The nanobody covers a largely hydrophobic surface of an ester cyclase from Terriglobus albidus, where β-strands lie beside helices. The strands supply aliphatic and aromatic side chains, with a few acidic ones among them.

Target sequence: MSILPELVSPGVINHFNDKDEIGIEAFTRAVQRITGIFPDGRFVIEDIVASGNNVAAHWSMTAINSAPIAGNPATGRTVTERAVVFYRFEGEKIAEVWLQVDQIGLFRQLGIKELAIDGQISAQTPH

Starting nanobody: QVKLQQSGGGLVQPGGSLRLSCAASESIDGSYLMGWYRQAPGNQRELVATIYNGGTIYYADSVKGRFTISRDNAKNTVYLQMNNLEPGDTAVYYCNLLHFPGPLSLRNYWGQGTQVTVSS

Predicted starting complex, target first:
Amino acid sequence: MSILPELVSPGVINHFNDKDEIGIEAFTRAVQRITGIFPDGRFVIEDIVASGNNVAAHWSMTAINSAPIAGNPATGRTVTERAVVFYRFEGEKIAEVWLQVDQIGLFRQLGIKELAIDGQISAQTPH
Amino acid sequence: QVKLQQSGGGLVQPGGSLRLSCAASESIDGSYLMGWYRQAPGNQRELVATIYNGGTIYYADSVKGRFTISRDNAKNTVYLQMNNLEPGDTAVYYCNLLHFPGPLSLRNYWGQGTQVTVSS
């Protein structure tokens, strides 16, 4: 993903589950987290809807759990992470993004029975 | 980067038909949405129709039943067949490509625009 300064506003407003952060640096960290957890993941956009300056999509990422997640060792299981994302554009650049990740669904597939809220979980419980 | 080359358009009388084409300069891997927007002078750019490479098609209410979007994957080309044209369809029509190379990252490409004028 070498494209971020060309596609994302420097002042992008990021809404990642229940956390709001401003700037391309926060956007970059989210991309790196998703790709870092599932480096060989199969990414599929399930559907896209666009209207005006707004784009919404829901996607899935299917991968083998080959790295620790939320402080839990790799399990070797095939898992699917699902998410919904909404973008607002200004011109050709992303100006605002809402990302909601089904973290509970992922944790159930990994055999995690309790939510950990320490510093090892990067995504938040959905509203 | 991908370039979108539009063709078609022009002047027609009310009730007439036109076909717009938009060719991408290369094949697009992964998930993408192609479509058409239009902008009349003094107005905001508005969505007309989209086609997702997974098959889902959307039409704005103002054109449903009159316009048809279609795709030729071998030519990396999307078409807009515009029938029963009305003066309110007069606008510059823009091809758009939304491409997801991976999670969260979205590339948004625009064609150069094509004038469509419907007048008696």

All structures here are models, and every gain or loss in binding is a prediction, with nothing measured. Numbering runs sequentially along each chain rather than following an antibody scheme. At the start, the binder's CDR1 and CDR2 lie along target residues Ile45 to Ile48, while CDR3 spreads across the sheet to the helices. Each round changes the binder and compares it with the baseline, the best design so far.

## Round 1: positions 102 and 104

G102E+L104A alters two CDR3 residues. Gly102 only grazes the target's Met1 and Phe43. Leu104 nestles among target Phe16, Phe27, Ala30 and Val31, and its backbone hydrogen-bonds to target Tyr87.

The variant scores far below the baseline and is dropped. No reliable pose emerges, so its contacts cannot be read. Alanine may leave a hydrophobic pocket underfilled, or glutamate may bring charge too near a nonpolar surface.

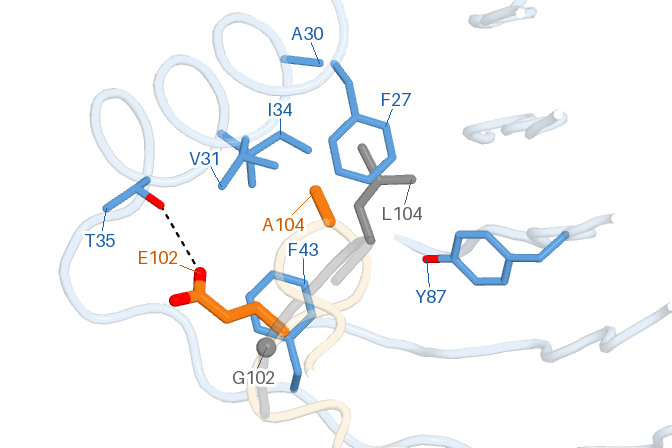
G102E+L104A near target Phe27, Val31, Phe43 and Tyr87, with old side chains in gray, new ones in orange and target residues in blue. Only one of the repeated predictions is pictured each time, with dashes for its possible hydrogen bonds; some don't hold up in repeat predictions, and the text doesn't count them.

## Round 2: positions 30, 100 and 108

G30R+F100W+N108E spans CDR1 and CDR3. Gly30 has no lasting contact, Phe100 rests on the target's Phe43, Ile45, Ile48, Ala57 and Tyr87, and Asn108 lies against its Phe89.

This combination scores below the baseline, which stays. Again the model cannot place the binder with confidence. A bulkier ring and two new charges arrive together, so their effects cannot be separated.

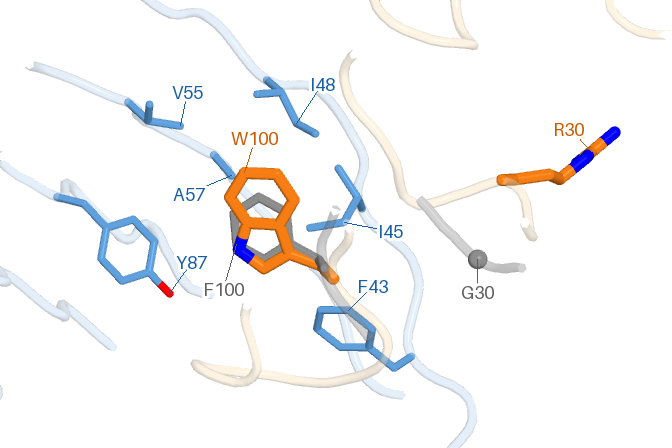
F100W and G30R, shown with target Phe43, Ile45, Ile48 and Tyr87.

## Round 3: positions 56 and 105

T56R+S105I replaces two small polar residues. Thr56 in CDR2 just reaches the target's Asp47, and Ser105 in CDR3 brushes its Met1, Ile3, Val31 and Tyr87.

The pair scores above the baseline and is carried forward. Arg56 forms a salt bridge with target Asp47, while Ile105 settles against the target's helical Leu4 and Val31. Framework Trp110 also gains a backbone hydrogen bond to target Glu92. Either change could help, since each turns a glancing contact into a chemically matched one.

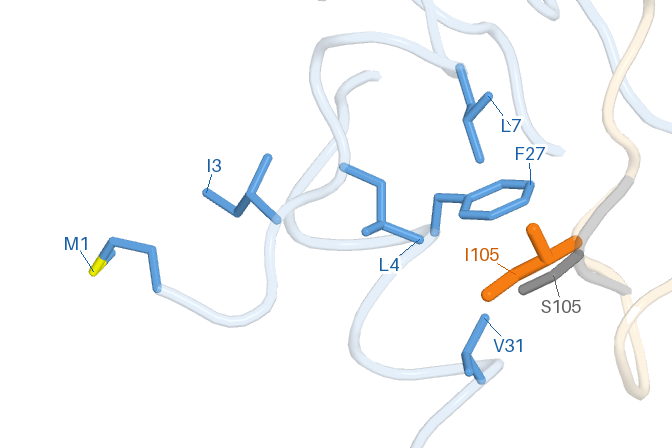
S105I beside target Leu4, Leu7, Phe27 and Val31.

## Round 4: positions 52 and 101

In Y52W+P101G, the outgoing CDR2 Tyr52 hydrogen-bonds to the backbone of target Ile45 and leans on target Ile48. Pro101 in CDR3 makes no persistent contact.

Scoring above the baseline, this design takes its place. Trp52 gives up the hydrogen bond but lies across target Asp47 and Ile48, and Gly101 stays clear of the target. The broader ring may cover the strand better, or glycine may let CDR3 relax.

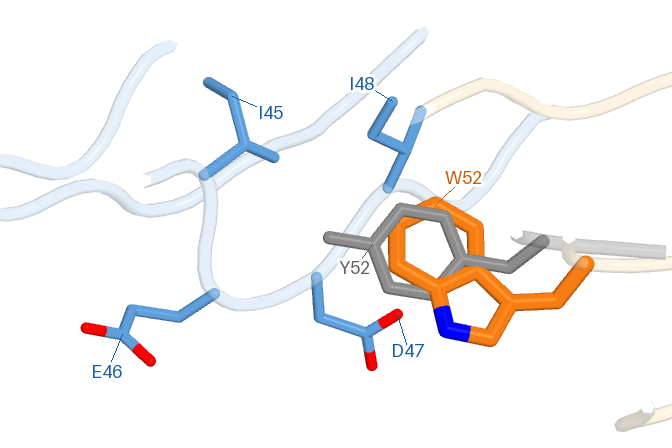
Y52W along target Ile45, Glu46, Asp47 and Ile48.

## Round 5: positions 100 and 102

F100Y+G102P adds a hydroxyl and stiffens CDR3. Phe100 sits among the target's Phe43, Ile45, Ile48, Ala57 and Tyr87, while Gly102 skims its Phe43.

The result scores above the baseline, and both changes stay. Tyr100 keeps most of that packing, trades target Phe43 for Trp59 and hydrogen-bonds to target Tyr87. Pro102 now covers target Phe43 and Ile45, and the binder's Pro103 gains a backbone hydrogen bond to target Trp59. Some contacts lapse, including Trp110's new hydrogen bond. A polar partner for the hydroxyl and added nonpolar coverage plausibly outweigh those losses.

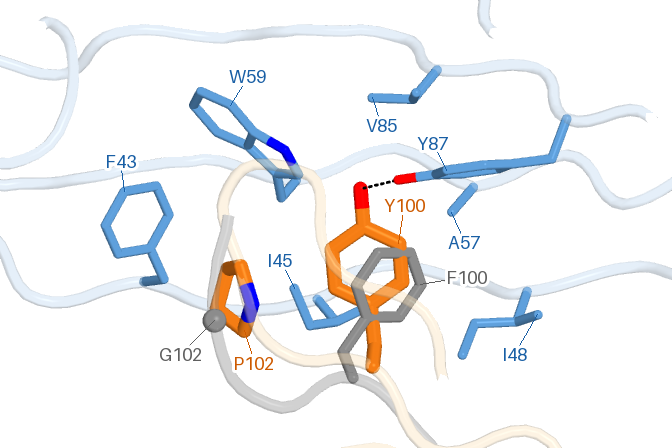
F100Y+G102P with target Phe43, Ile45, Trp59 and Tyr87.

## Round 6: positions 52 and 100

W52T+Y100F shrinks one aromatic residue and removes the hydroxyl from another. Trp52 now spans target Ile45 through Ile48. Tyr100 touches the target's Ile45, Ile48, Ala57, Trp59 and Tyr87, with a hydrogen bond to the last.

The variant scores below the baseline and is set aside. Thr52 scarcely reaches target Ile48, and Phe100 keeps only target Ile45 and Trp59. Lost strand coverage and the missing hydrogen bond are both likely costs.

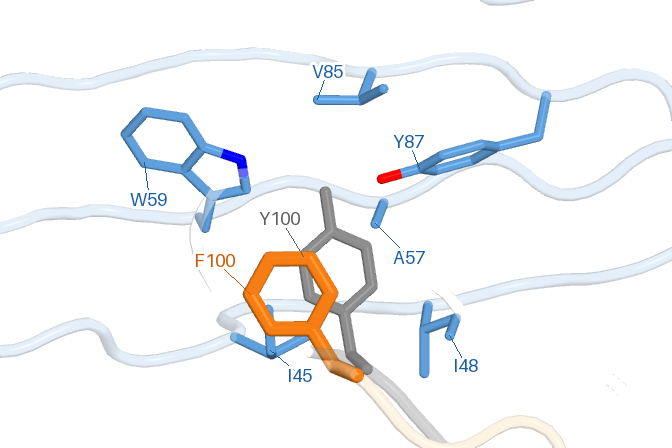
Y100F among target Ile45, Ile48, Trp59 and Tyr87.

## Round 7: positions 103 and 107

P103F+R107K changes CDR3. Pro103 fits against the target's Val31, Ile34, Thr35, Phe43 and Trp59, with its backbone bonded to Trp59. Arg107 lies along target Leu7.

This pair scores far below the baseline, so neither change is kept. Lys107 preserves the Leu7 contact, but Phe103 retains only target Val31, and the binder's Pro102 leaves target Phe43 and Ile45. The large ring probably cannot fit proline's space and displaces the loop, though lysine may also contribute.

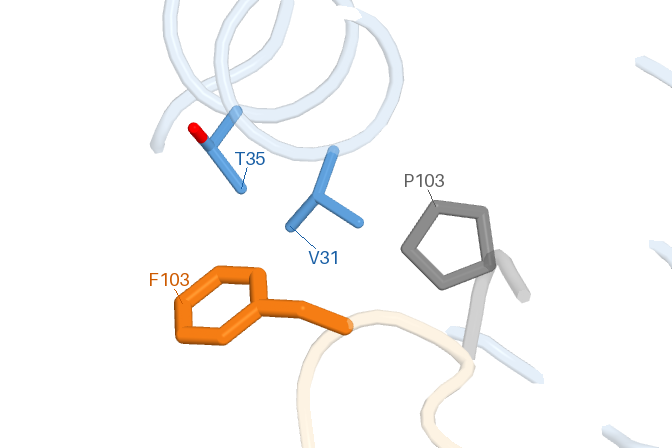
P103F near target Val31 and Thr35, with the old binder laid onto the new pose.

## Round 8: positions 31, 103 and 104

S31G+P103G+L104N changes one residue in CDR1 and two in CDR3. Ser31 touches target Ile45, and Pro103 holds the site just described. Leu104 contacts the target's Phe16, Phe27, Val31, Val85 and Leu99, with a backbone hydrogen bond to its Tyr87.

The triple change scores above the baseline and replaces it. Both glycines make only faint contact, Asn104 rests on target Phe43, and the binder's Pro102 loses its packing. Elsewhere, framework Tyr37 meets target Gly52, and CDR3 Leu98 gains target Ile48 and Phe89. The local losses do not explain the improvement. A more flexible loop may let the rest of the binder seat better on the sheet.

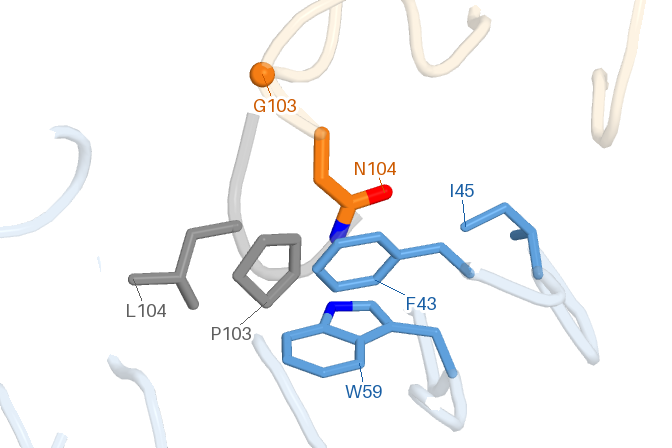
L104N and P103G near target Phe43, Ile45 and Trp59, with the old binder laid onto the new pose.

## Round 9: positions 56 and 104

R56H+N104S shortens two side chains. Arg56 pairs with target Asp47 and hydrogen-bonds to the backbone of target Ile48, while Asn104 touches target Phe43.

The baseline holds, as this design scores below it. His56 still hydrogen-bonds to target Asp47, but the salt bridge and backbone bond are gone. Ser104 hardly meets target Phe43, and the binder's Tyr100 loses target Trp59. Reduced reach at both sites and histidine's weaker charge could account for the decline.

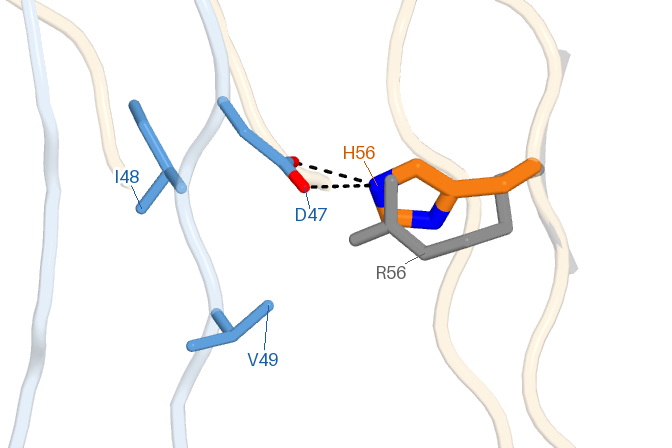
R56H beside target Asp47, Ile48 and Val49.

## Round 10: positions 31 and 107

G31A+R107A adds a methyl group in CDR1 and trims a side chain in CDR3. Gly31 lightly brushes target Ile45 and Ile48, and Arg107 rests against target Leu7.

It scores below the baseline and is discarded. Ala31 contacts target Ile45 and Ala107 still meets target Leu7, so the changed sites offer little explanation. However, the binder's Leu98 loses target Phe89 and its Tyr100 loses target Trp59, suggesting a shift in seating.

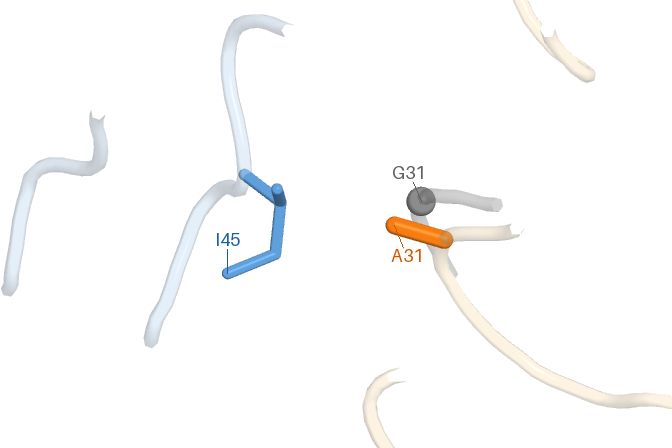
G31A next to target Ile45.

## Round 11: positions 100 and 104

Y100W+N104L makes CDR3 more hydrophobic. Tyr100 occupies its site between target Ile48 and Trp59, bonded to target Tyr87, and Asn104 lies on target Phe43.

The variant scores far below the baseline and goes no further. Trp100 reaches target Val85 but loses target Ile48, Trp59 and the hydrogen bond. Leu104 touches target Phe43 and Trp59, while the binder's Leu98 loses target Ile48 and Phe89. The added bulk seems to disturb the fit across the sheet.

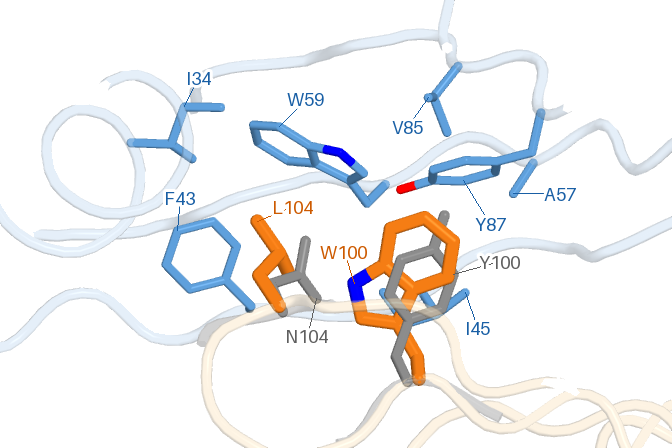
Y100W+N104L with target Phe43, Ile45, Trp59, Val85 and Tyr87.

## Round 12: positions 32 and 108

Y32L+N108E replaces CDR1 Tyr32, which only grazes target Ile48, and CDR3 Asn108, which rests on target Phe89 and hydrogen-bonds to the backbone of target Gly91.

With no dependable pose, the design scores far below the baseline and is dropped. Glutamate cannot donate a side-chain hydrogen bond as asparagine can, and it would bring negative charge near target Glu92. That would fit round 2 as well, but neither round tests N108E alone.

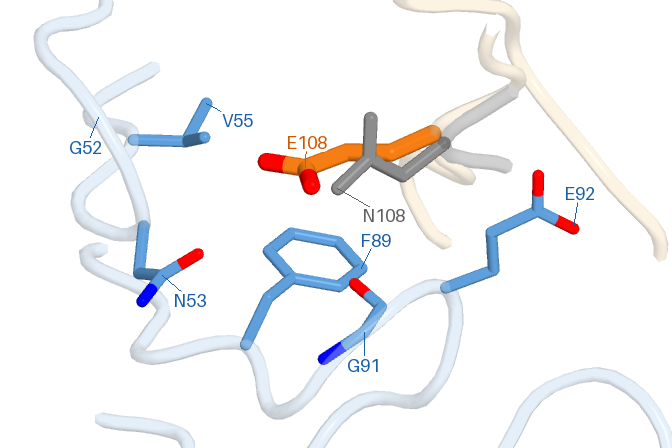
N108E near target Phe89, Gly91 and Glu92, with the variant laid onto the earlier design's pose.

## Round 13: positions 29 and 100

D29S+Y100W pairs a change at CDR1 Asp29, which has no stable contact, with one at Tyr100, which lies on the sheet and bonds to target Tyr87.

This one scores below the baseline, leaving it in place. Ser29 also stays off the target. Trp100 touches the target's Ile45, Trp59, Val85 and Tyr87 but loses Ile48, Ala57 and the hydrogen bond, and the binder's Leu98 loses target Phe89. Tryptophan is the likelier cause, although an indirect effect of serine remains possible.

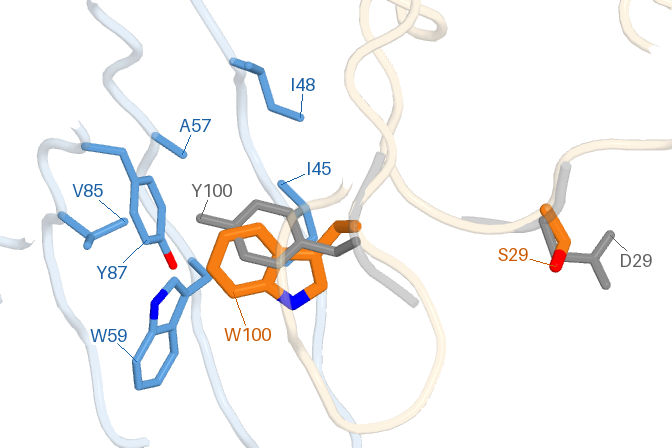
Y100W and D29S, shown with target Ile45, Ile48, Trp59 and Tyr87.

## Round 14: positions 100 and 104

Y100V+N104L puts aliphatic side chains in place of Tyr100, with its broad sheet contact and bond to target Tyr87, and Asn104, which touches target Phe43.

The design scores far below the baseline and is not kept. Val100 reaches only target Ile45 and Ile48. Leu104 returns to the pocket around target Phe16, Phe27 and Val31 and regains its backbone bond, but the binder's Tyr37 loses target Gly52 and its Leu98 loses target Ile48. Refilling that pocket apparently cannot make up for a weaker hold on the sheet.

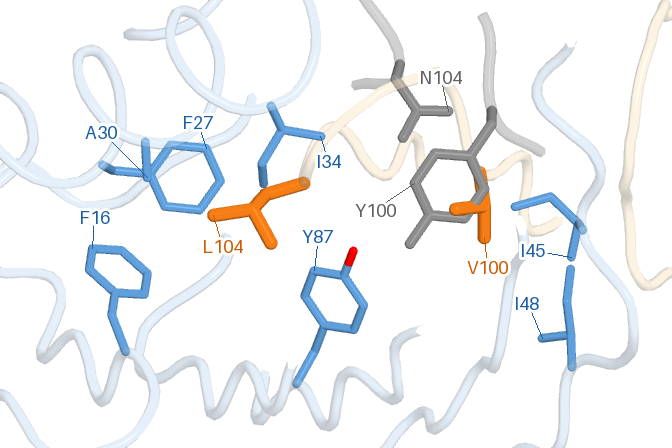
N104L and Y100V with target Phe16, Phe27, Ile45 and Tyr87, the old binder laid onto the new pose.

## Round 15: positions 100 and 107

Y100E+R107H replaces Tyr100, seated among the target's Ile45, Ile48, Ala57, Trp59 and Tyr87, and Arg107, which lies along its Leu7.

Scoring far below the baseline, the pair is rejected. His107 keeps the Leu7 contact, while Glu100 touches only target Phe43 and Ile45. Exchanging an aromatic ring for a carboxylate on this nonpolar patch is probably the main cost.

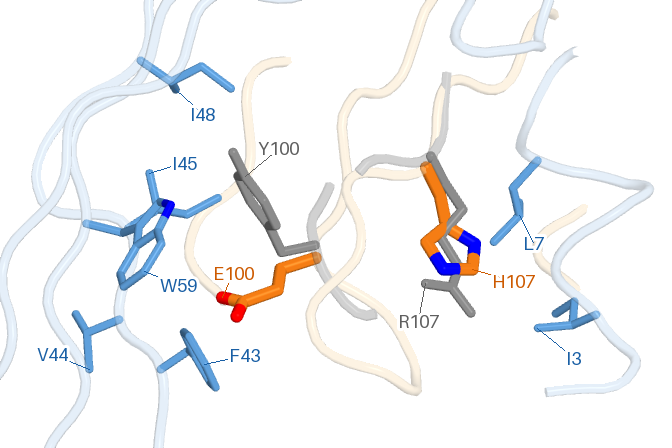
Y100E+R107H with target Leu7, Phe43, Ile45 and Trp59.

## What the target wants

The best design comes from round 8 and carries S31G+Y52W+T56R+F100Y+P101G+G102P+P103G+L104N+S105I. It scores far above the start, and its predicted interface is confident.

Final nanobody: QVKLQQSGGGLVQPGGSLRLSCAASESIDGGYLMGWYRQAPGNQRELVATIWNGGRIYYADSVKGRFTISRDNAKNTVYLQMNNLEPGDTAVYYCNLLHYGPGNILRNYWGQGTQVTVSS

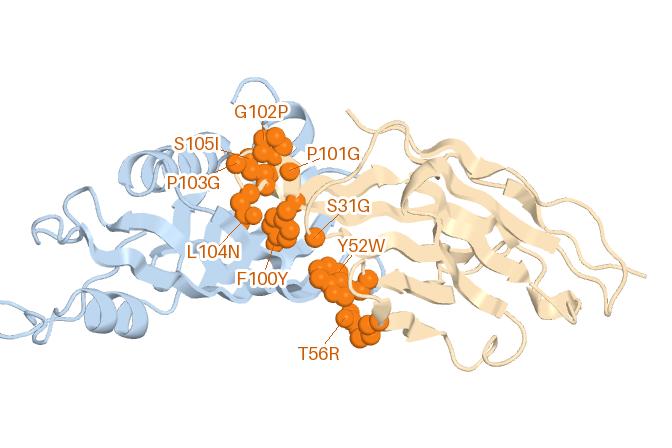
The final complex, with the target in pale blue, the binder in pale orange and side chains that differ from the start as orange spheres.

The predictions favor tyrosine at binder position 100, where the ring covers a hydrophobic patch of sheet and the side chain bonds to target Tyr87. Along target Ile45 to Ile48, they favor a broad aromatic at binder position 52 and arginine at 56 to pair with target Asp47. The binder's Leu33, Leu98 and Leu106 add nonpolar contact with the sheet, and its Ile105 meets the target's helical Leu4, Leu7, Phe27 and Val31. Around the edge, binder Tyr37, Asn108 and Trp110 hydrogen-bond to target Gly52, Gly91 and Glu92, respectively, and binder Arg107 lies along target Leu7.

At the CDR3 tip, Gly103 with Asn104 is favored in this background, even though it leaves a hydrophobic pocket behind. The predictions disfavor designs that replace binder Tyr100, shrink 52 or 56, put a large ring at 103 or place glutamate at 102 or 108. Every change is tested alongside others, so these preferences remain inferences about single positions.